# Substitutions in a nanobody against a pyridoxamine 5'-phosphate oxidase family protein

Target, from Microbacteriaceae: MTENTSDSSLQSRRETVHEIIGRASIAMLTTRTASGSLHARPLAIVTRDSEPSALYFFTGHPSEKTDELAAFPLVNVSISESKGYLSLTGSASVTRDAALIDELWNPGAEAWFEGGKIDPSVALIRVDLAAAEYWDTDKPAIAKAVEFVRGLTSDHEPDMGEHGTVTL

Starting nanobody: QVQLQESGGGLVQAGGSLRLSCAASGSTSGIYAMGWYRQAPGKQRELLASILSDGSTLYADSVKDRFTISRDNAKNTVYLQINSLKPEDTAVYYCNSIERVPGRPGPRYWGQGTQVTVSS

Predicted structure:
């Protein structure tokens, strides 16, 4: 009961992050350009139950964002929705794996690609999630942090700051 | 710009075969993929097969046992061999190309289409 309270809190936070992701339909994906600027665009979120530490996004390939990801894979995925805010850090890759595309195919993707799932422009961005910060709408100054791979969780010390971050 | 010209359509008896051709001209060096679509009356256009610049091919499940896409790189021409034709294969068949443009989505180009009519 009192043992592993920190482990139980981390598991509860991971569940909360997944609930936020599950409620959102769109996230902003931020990538780095060749010039060093940060670009962001809305993309529909796709999750895979077998990979709770990954996010997927259907996208056209070749494209500006897939070229940027090939050069600079570190990304941010941000969500703003009615009950909170979520900032996800991770590393992105682009795949055209036909079996994975078929598994994740959905009505949103169908609407964007005239050729359907076999359209040669179809690709998936995979983001391997490293860390998350989220804020409840009620208390946006209090950040809650989660790590997805391994490493130190730095719960923000109460009352001294607005939020903290967790690295892997 | 890429221009596409389809040929090889026509009237054929059920069970027969046709070979459709799509010749690409213009600025063809940047073509990323070429493919074949069809559109029957009152239906949405559907992708049947495509061939990427690396030679790999993609097929819709509904046709992969009967249709074969191939390419003659020297002529910038893509072929669709359509075998064991059925009346439900009756449609206008369109060739499509996708151009690779670094840093942005490439344009798609379409031919005018060729009619395939399969009689029972």
């Amino acid at each position: 009961m009192t043992e592993n309270t920190s482990d139980s809190s981390l598991q509860s936070r991971r569940e909360t992050v997944h609930e936020i992701i599950g409620r959102a339909s769109i996230a902003m994906l931020t990538t780095r350009t060749a010039s060093g600027s940060l670009h962001a665009r809305p993309l529909a979120i796709v999750t895979r139950d077998s990979e709770p530490s990954a996010l997927y996004f259907f996208t056209g390939h070749p494209s500006e964002k897939t070229d940027e990801l090939a050069a600079f894979p570190l990304v941010n995925v941000s969500i703003s929705e009615s009950k909170g805010y979520l900032s996800l850090t991770g590393s992105a890759s682009v795949t055209r794996d036909a079996a994975l595309i078929d598994e994740l195919w959905n009505p949103g993707a169908e609407a964007w690609f005239e050729g359907g799932k076999i359209d040669p422009s179809v690709a998936l961005i995979r983001v391997d999630l490293a860390a998350a910060e989220y804020w409840d709408t009620d208390k946006p100054a209090i950040a809650k942090a989660v790590e997805f791979v391994r490493g130190l969780t730095s719960d923000h010390e109460p009352d001294m700051g607005e939020h903290g971050t967790v690295t892997l | 710009q890429v221009q596409l010209q389809e040929s090889g359509g026509g009237l054929v008896q059920a069970g027969g075969s046709l070979r459709l051709s799509c010749a690409a001209s213009g600025s063809t060096s940047g073509i990323y993929a070429m493919g074949w679509y069809r559109q029957a009356p009152g239906k949405q256009r559907e992708l049947l097969a495509s061939i990427l610049s690396d030679g790999s091919t993609l097929y819709a499940d509904s046709v992969k046992d009967r249709f074969t896409i191939s390419r003659d790189n020297a002529k910038n021409t893509v072929y669709l061999q359509i075998n064991s034709l059925k009346p439900e294969d009756t449609a206008v068949y369109y060739c499509n190309s996708i151009e690779r443009v670094p840093g942005r989505p490439g344009p798609r180009y379409w031919g005018q289409g060729t009619q395939v009519t399969v009689s029972s």

The site consists mostly of target loops. Target Pro120 is surrounded by binder Tyr32, Ala33, Ser50, Leu52, Leu58 and Ile98. The binder's framework meets target Glu114, Gly115, Ile118 and Asp119, while its CDR3 loop reaches target Pro62 and the helical Glu64 and Asp67.

All structures and binding effects here are computed, and none is measured. Numbering is sequential along each chain and follows no antibody scheme. Each trial modifies the baseline, meaning the best design so far.

## 1. S50R/R108K

Would S50R/R108K count as affinity maturation?

Prediction: No, it erodes affinity, and the baseline stays. Binder Ser50 lies against target Pro120, while binder Arg108 forms a salt bridge with target Asp119 and a hydrogen bond with Ser121. The variant cannot be placed reliably. Arginine may crowd the proline, or lysine may fail to reach both partners, but the effects cannot be separated.

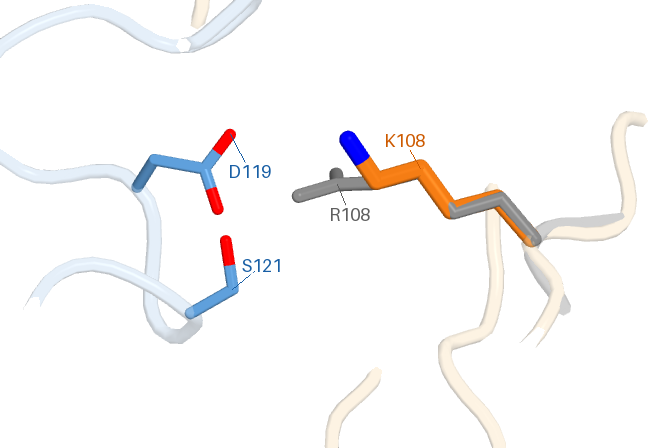
R108K overlaid on the earlier pose, with the old side chain gray, the new one orange, and target Asp119 and Ser121 blue. Each close-up shows one of several predicted models, with close polar atoms joined by dashes; the text counts only contacts that most of the models share.

## 2. P107K

Is P107K affinity-enhancing, affinity-reducing or affinity-neutral?

Prediction: Strongly affinity-enhancing, so it joins the baseline. Neither residue at this CDR3 position keeps a steady target contact. However, neighbouring binder Gly106 gains a backbone-to-backbone hydrogen bond with target Pro62, and binder Tyr32 now meets target His61. Removing proline's rigid ring may let the loop settle against the site.

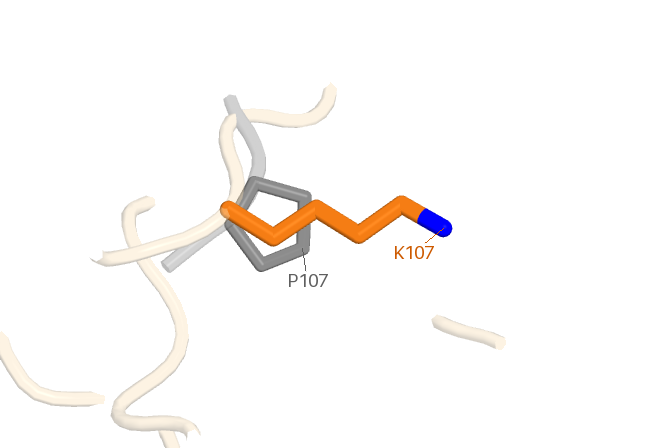
P107K, with no target residue near enough to draw.

## 3. R100L

Does R100L reduce the binder's hold on the target?

Prediction: Yes, greatly, and it is dropped. In the baseline, CDR3 Arg100 rests on target Pro62 and forms a salt bridge with Asp67. With leucine, no dependable binding arrangement emerges, plausibly because a hydrocarbon side chain offers the aspartate no polar partner.

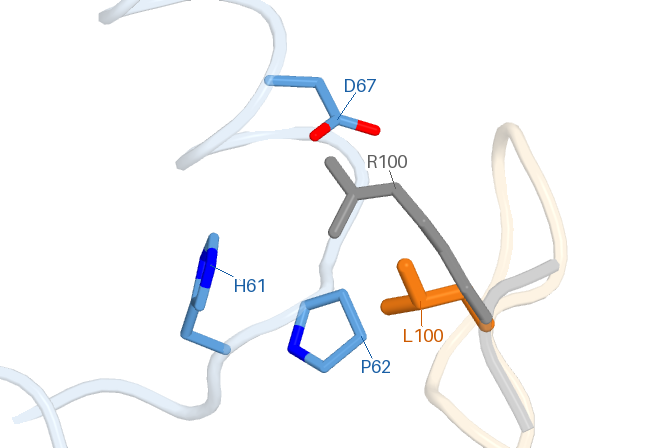
R100L overlaid on the earlier pose, beside target His61, Pro62 and Asp67.

## 4. Y32T/I98N

Would Y32T/I98N strengthen the binder's grip?

Prediction: No, it weakens the grip severely, and the baseline stands. CDR1 Tyr32 covers target His61, Pro62 and Pro120 and hydrogen-bonds to the Pro120 backbone. CDR3 Ile98 grazes both prolines, Asp119 and Ser121. The variant's placement is uncertain. Losing the aromatic ring, putting a polar group near the prolines, or both could be responsible.

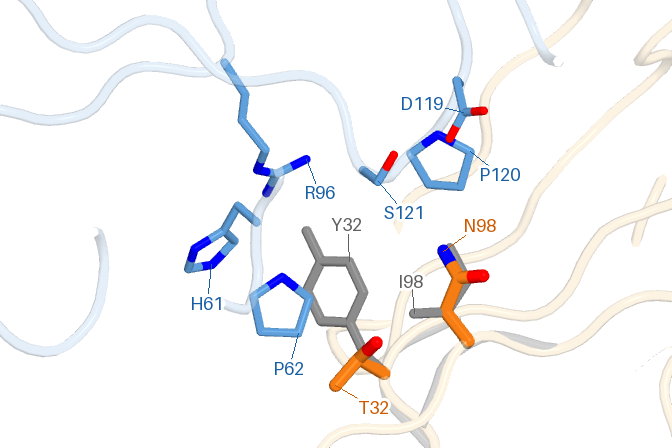
Y32T/I98N overlaid on the earlier pose, among target His61, Pro62, Arg96, Asp119, Pro120 and Ser121.

## 5. Y59F/R100H

Is binding preserved, improved or reduced after Y59F/R100H?

Prediction: Improved, and both substitutions carry forward. CDR2 position 59 only brushes target Ile118 with either ring. Binder His100 keeps the contact with target Pro62 and replaces the Asp67 salt bridge with packing and a hydrogen bond. A compact polar ring may fit better here, though this pair alone cannot assign credit.

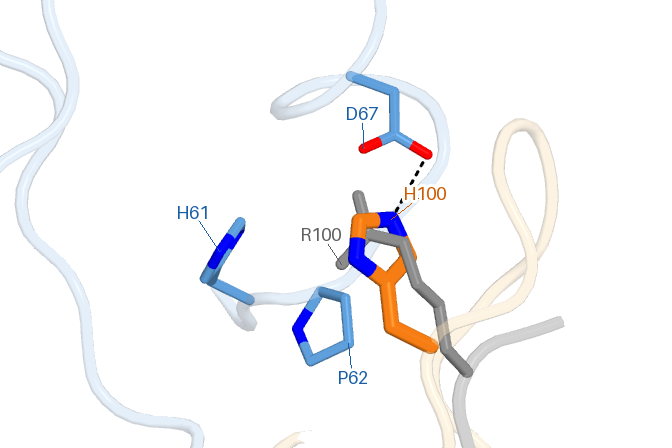
R100H with target His61, Pro62 and Asp67.

## 6. P105D

Does P105D leave binding unchanged?

Prediction: No, binding goes up, giving a new baseline. CDR3 Pro105 only skims target Pro62, Ser63 and Glu64, whereas aspartate sits against Ser63 and hydrogen-bonds to the Glu64 backbone. Binder Arg104 gains a backbone bond with that glutamate, and binder Ile98 meets target Ser121. The benefit may come from adding a hydrogen-bond acceptor, freeing the backbone, or both.

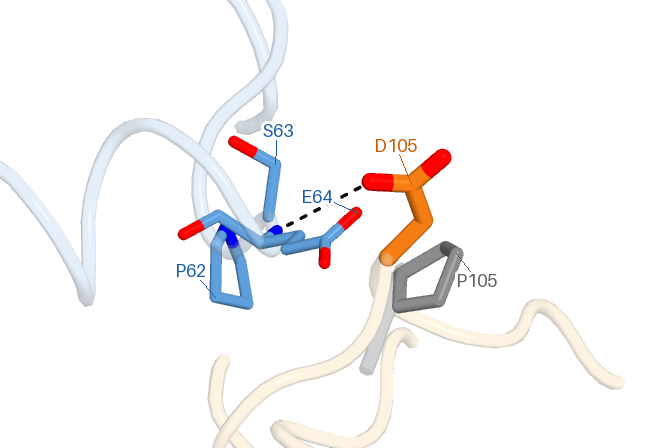
P105D with target Pro62, Ser63 and Glu64.

## 7. F59Y/E99V

Would F59Y/E99V mature affinity?

Prediction: No, affinity stays about flat, and neither is kept. Binder position 59 still grazes target Ile118. CDR3 Glu99 has only a marginal contact with target Pro62, which valine loses at no apparent cost.

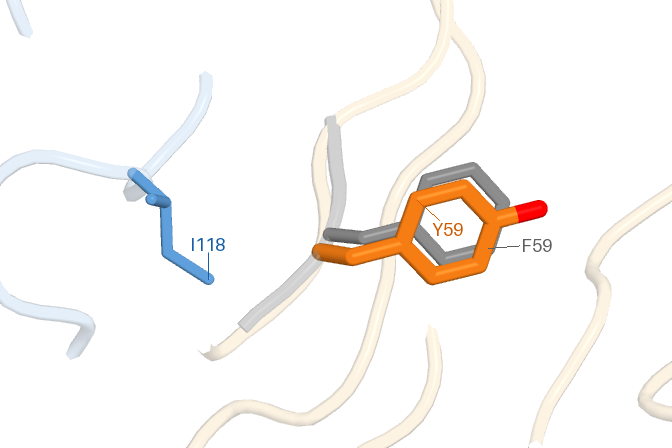
F59Y beside target Ile118.

## 8. I98L

Does I98L classify as affinity-enhancing, affinity-reducing or affinity-neutral?

Prediction: Affinity-neutral, so binder Ile98 stays. Isoleucine contacts target Pro62, Pro120 and Ser121, and leucine retains all but Pro120. Similar size and hydrophobicity seem to suffice despite the different branching.

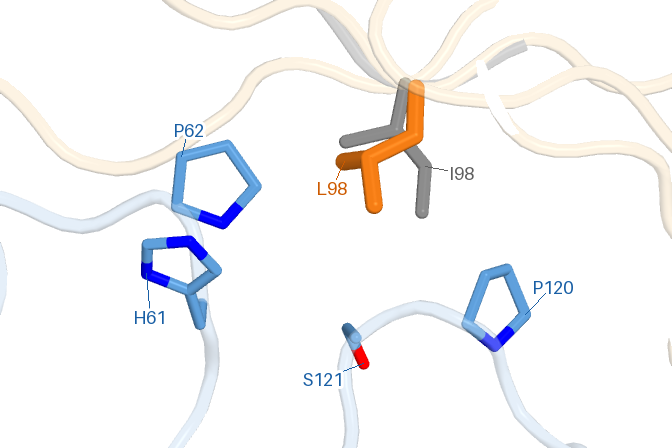
I98L with target His61, Pro62, Pro120 and Ser121.

## 9. F59Y

Does F59Y alone loosen the binder's hold?

Prediction: No, the hold is essentially unaffected, and the baseline remains. Either binder residue makes only glancing contact with target Ile118. Since restoring tyrosine makes so little difference, R100H probably accounts for the gain in trial 5.

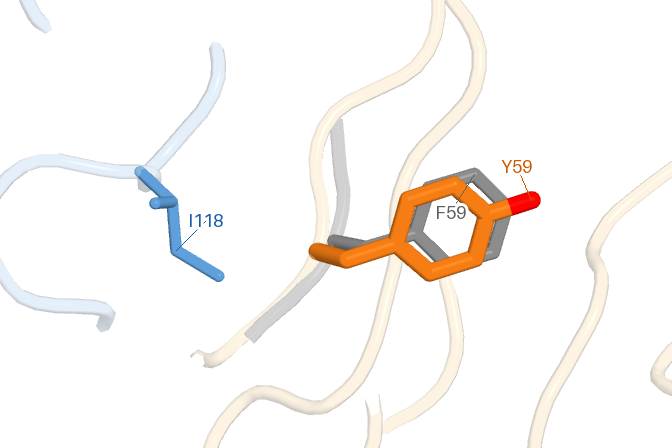
F59Y next to target Ile118.

## 10. L52F

Would L52F tighten the grip on the target?

Prediction: No, binding stays roughly where it was, and leucine is retained. CDR2 Leu52 rests on target Pro120, and the larger phenylalanine also reaches Arg96. Meanwhile, binder Tyr37 loses its packing against target Glu114. The added reach brings no net benefit.

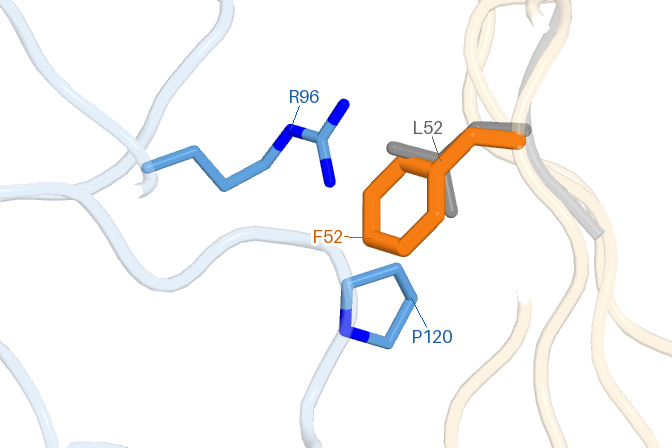
L52F with target Arg96 and Pro120.

## 11. S56D

Following S56D, is binding preserved, improved or reduced?

Prediction: Preserved, with no change of baseline. CDR2 Ser56 has no stable target contact, while aspartate forms a salt bridge with target Arg96. The cost of stripping water from both charges may cancel their attraction.

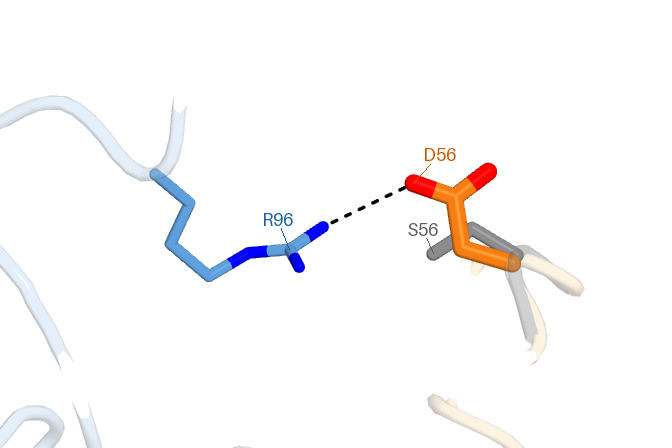
S56D with target Arg96.

## 12. I98K

Is binding unchanged by I98K?

Prediction: No, it falls sharply, and lysine is rejected. Binder Ile98 nestles against target Pro62, Pro120 and Ser121, but lysine scarcely reaches Pro62. Binder Leu58 and His100 lose packing against target Ile118 and Asp67 respectively, and binder Arg104 loses its backbone bond to target Glu64. Binder Tyr32 regains packing on target Pro120, which does not compensate. A charge between the prolines appears to unsettle the wider interface.

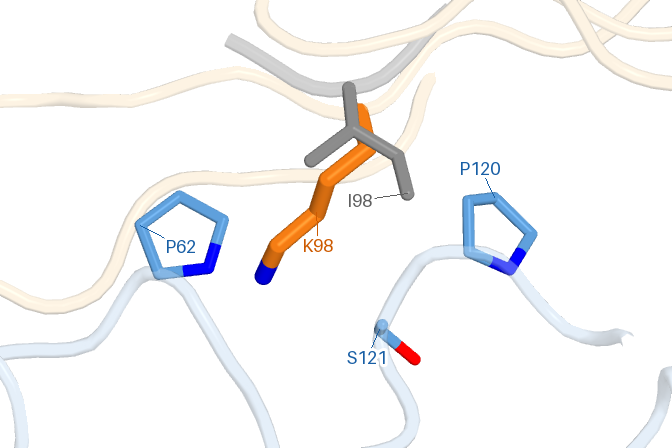
I98K with target Pro62, Pro120 and Ser121.

## 13. L52F/F59Y

Is L52F/F59Y an affinity-maturing change?

Prediction: No, affinity is about level, and the pair is set aside. Binder Phe52 again contacts target Arg96 as well as Pro120, while binder Tyr37 loses target Glu114. Binder position 59 still skims target Ile118. Together the substitutions behave much as they do separately.

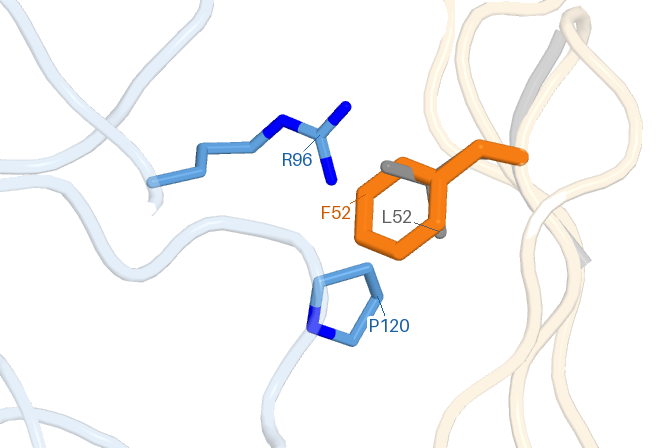
L52F beside target Arg96 and Pro120.

## 14. H100L/D105K

Is H100L/D105K enhancing, reducing or neutral for affinity?

Prediction: Strongly affinity-reducing, so the baseline holds. Binder His100 hydrogen-bonds to target Asp67, and binder Asp105 to the target Glu64 backbone. The variant yields no trustworthy complex. Leucine's side chain cannot hydrogen-bond, and lysine cannot replace aspartate as an acceptor. Trial 3 makes leucine a likely contributor, but lysine's share is unknown.

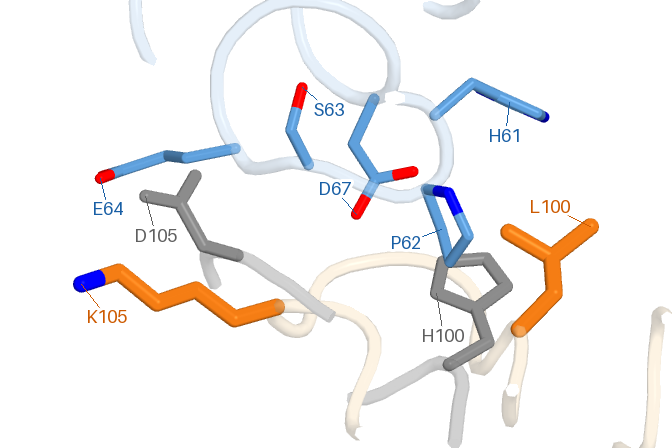
H100L/D105K with target His61, Pro62, Ser63, Glu64 and Asp67.

## 15. F59L

Does F59L lessen the hold on the target?

Prediction: No, the hold is much the same, and binder Phe59 stays. Leucine likewise just brushes target Ile118, although binder Ile98 loses packing against target Ser121. Position 59 does not seem to need an aromatic ring.

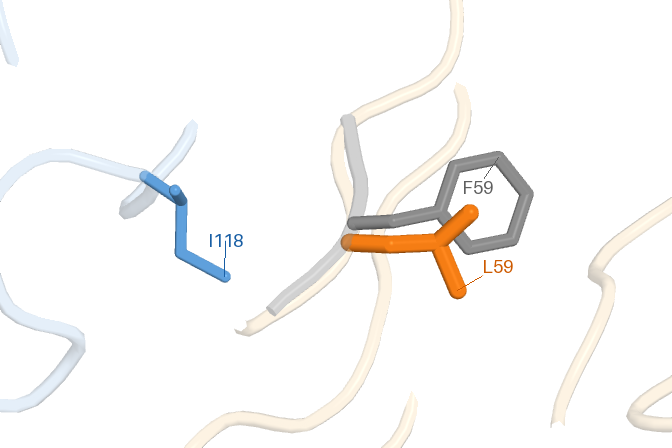
F59L beside target Ile118.

## 16. L52F/T57K

Would L52F/T57K give a stronger grip?

Prediction: No, binding stays about level, and neither is adopted. Binder Phe52 again adds target Arg96 to the Pro120 contact. CDR2 position 57 has no lasting target contact as threonine or lysine, which may explain why the charge is tolerated.

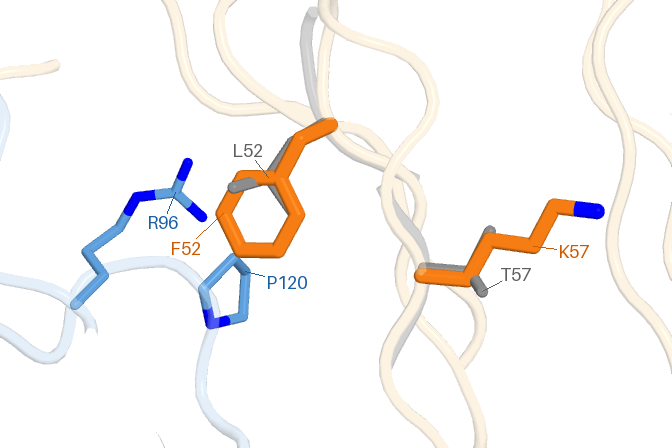
L52F/T57K with target Arg96 and Pro120.

## 17. Y32D/G106R

Does Y32D/G106R preserve, improve or reduce binding?

Prediction: Binding is reduced, and the pair is discarded. Binder Asp32 keeps target Pro62 and turns the Arg96 hydrogen bond into a salt bridge, but gives up His61 and the bond to the Pro120 backbone. Binder Arg106 retains glycine's backbone bond with target Pro62 and adds packing against Gly60, Pro62 and Ser121. Elsewhere, binder Tyr37 and Ile98 lose packing on target Glu114 and Pro62 respectively. The missing ring or the added bulk could outweigh the new contacts.

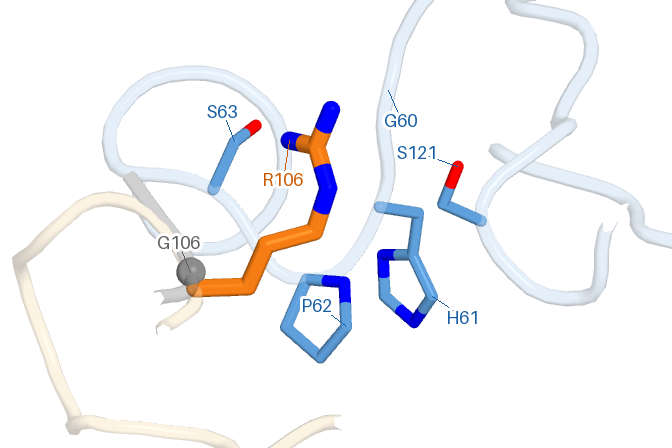
G106R with target Gly60, His61, Pro62, Ser63 and Ser121.

## 18. S56D/F59Y

Does S56D/F59Y leave binding as it is?

Prediction: Yes, roughly unchanged, and the baseline stands. Binder Asp56 again forms the salt bridge to target Arg96 that serine lacks, and binder position 59 still grazes target Ile118. As in trial 11, the extra charge pair brings no clear gain.

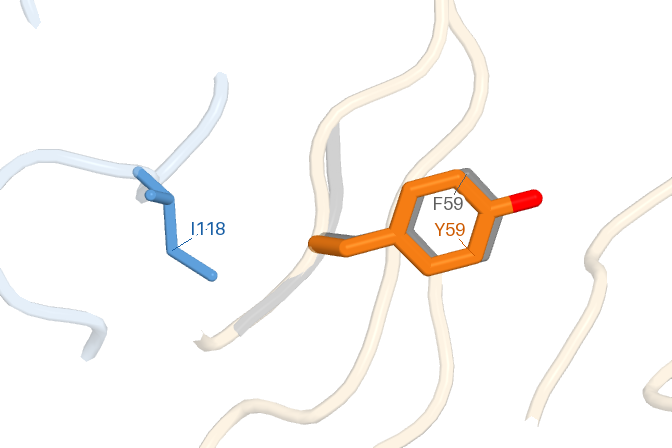
F59Y with target Ile118.

## The resulting design

The best design is the one from trial 6, carrying Y59F/R100H/P105D/P107K. It is predicted to bind far better than the start, and its interface is modelled with confidence.

Final sequence: QVQLQESGGGLVQAGGSLRLSCAASGSTSGIYAMGWYRQAPGKQRELLASILSDGSTLFADSVKDRFTISRDNAKNTVYLQINSLKPEDTAVYYCNSIEHVPGRDGKRYWGQGTQVTVSS

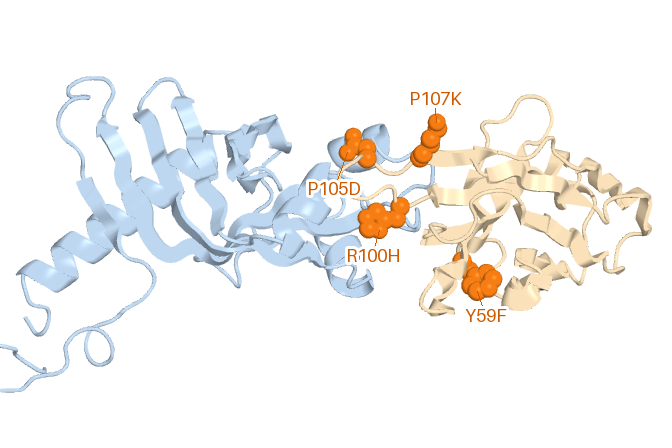
The whole complex, with the target pale blue, the binder pale orange and the side chains changed from the start as orange spheres.

## What this target wants

The predictions favor aromatic and hydrophobic cover for target Pro62 and Pro120. The binder supplies it through Tyr32 and isoleucine or leucine at 98, with Ala33, Ser50, Leu52 and Leu58 also lining the site. Binder Tyr37, Arg45, Leu47 and Arg108 engage the target stretch from Glu114 to Ser121, though none is tested alone.

In CDR3, the predictions favor a polar partner for target Asp67 at position 100, probably histidine over arginine. They also prefer Asp105 and Lys107 to the original prolines, apparently helping the loop hydrogen-bond to the target backbone at Pro62 and Glu64.

They argue against lysine at binder position 98 and leucine at 100. Replacing Tyr32, Ser50, Gly106 or Arg108 also looks risky, but that evidence comes only from paired substitutions. The changes tried at binder positions 52, 56, 57, 59 and 99 appear neutral, and extra contacts with target Arg96 bring no predicted gain in affinity.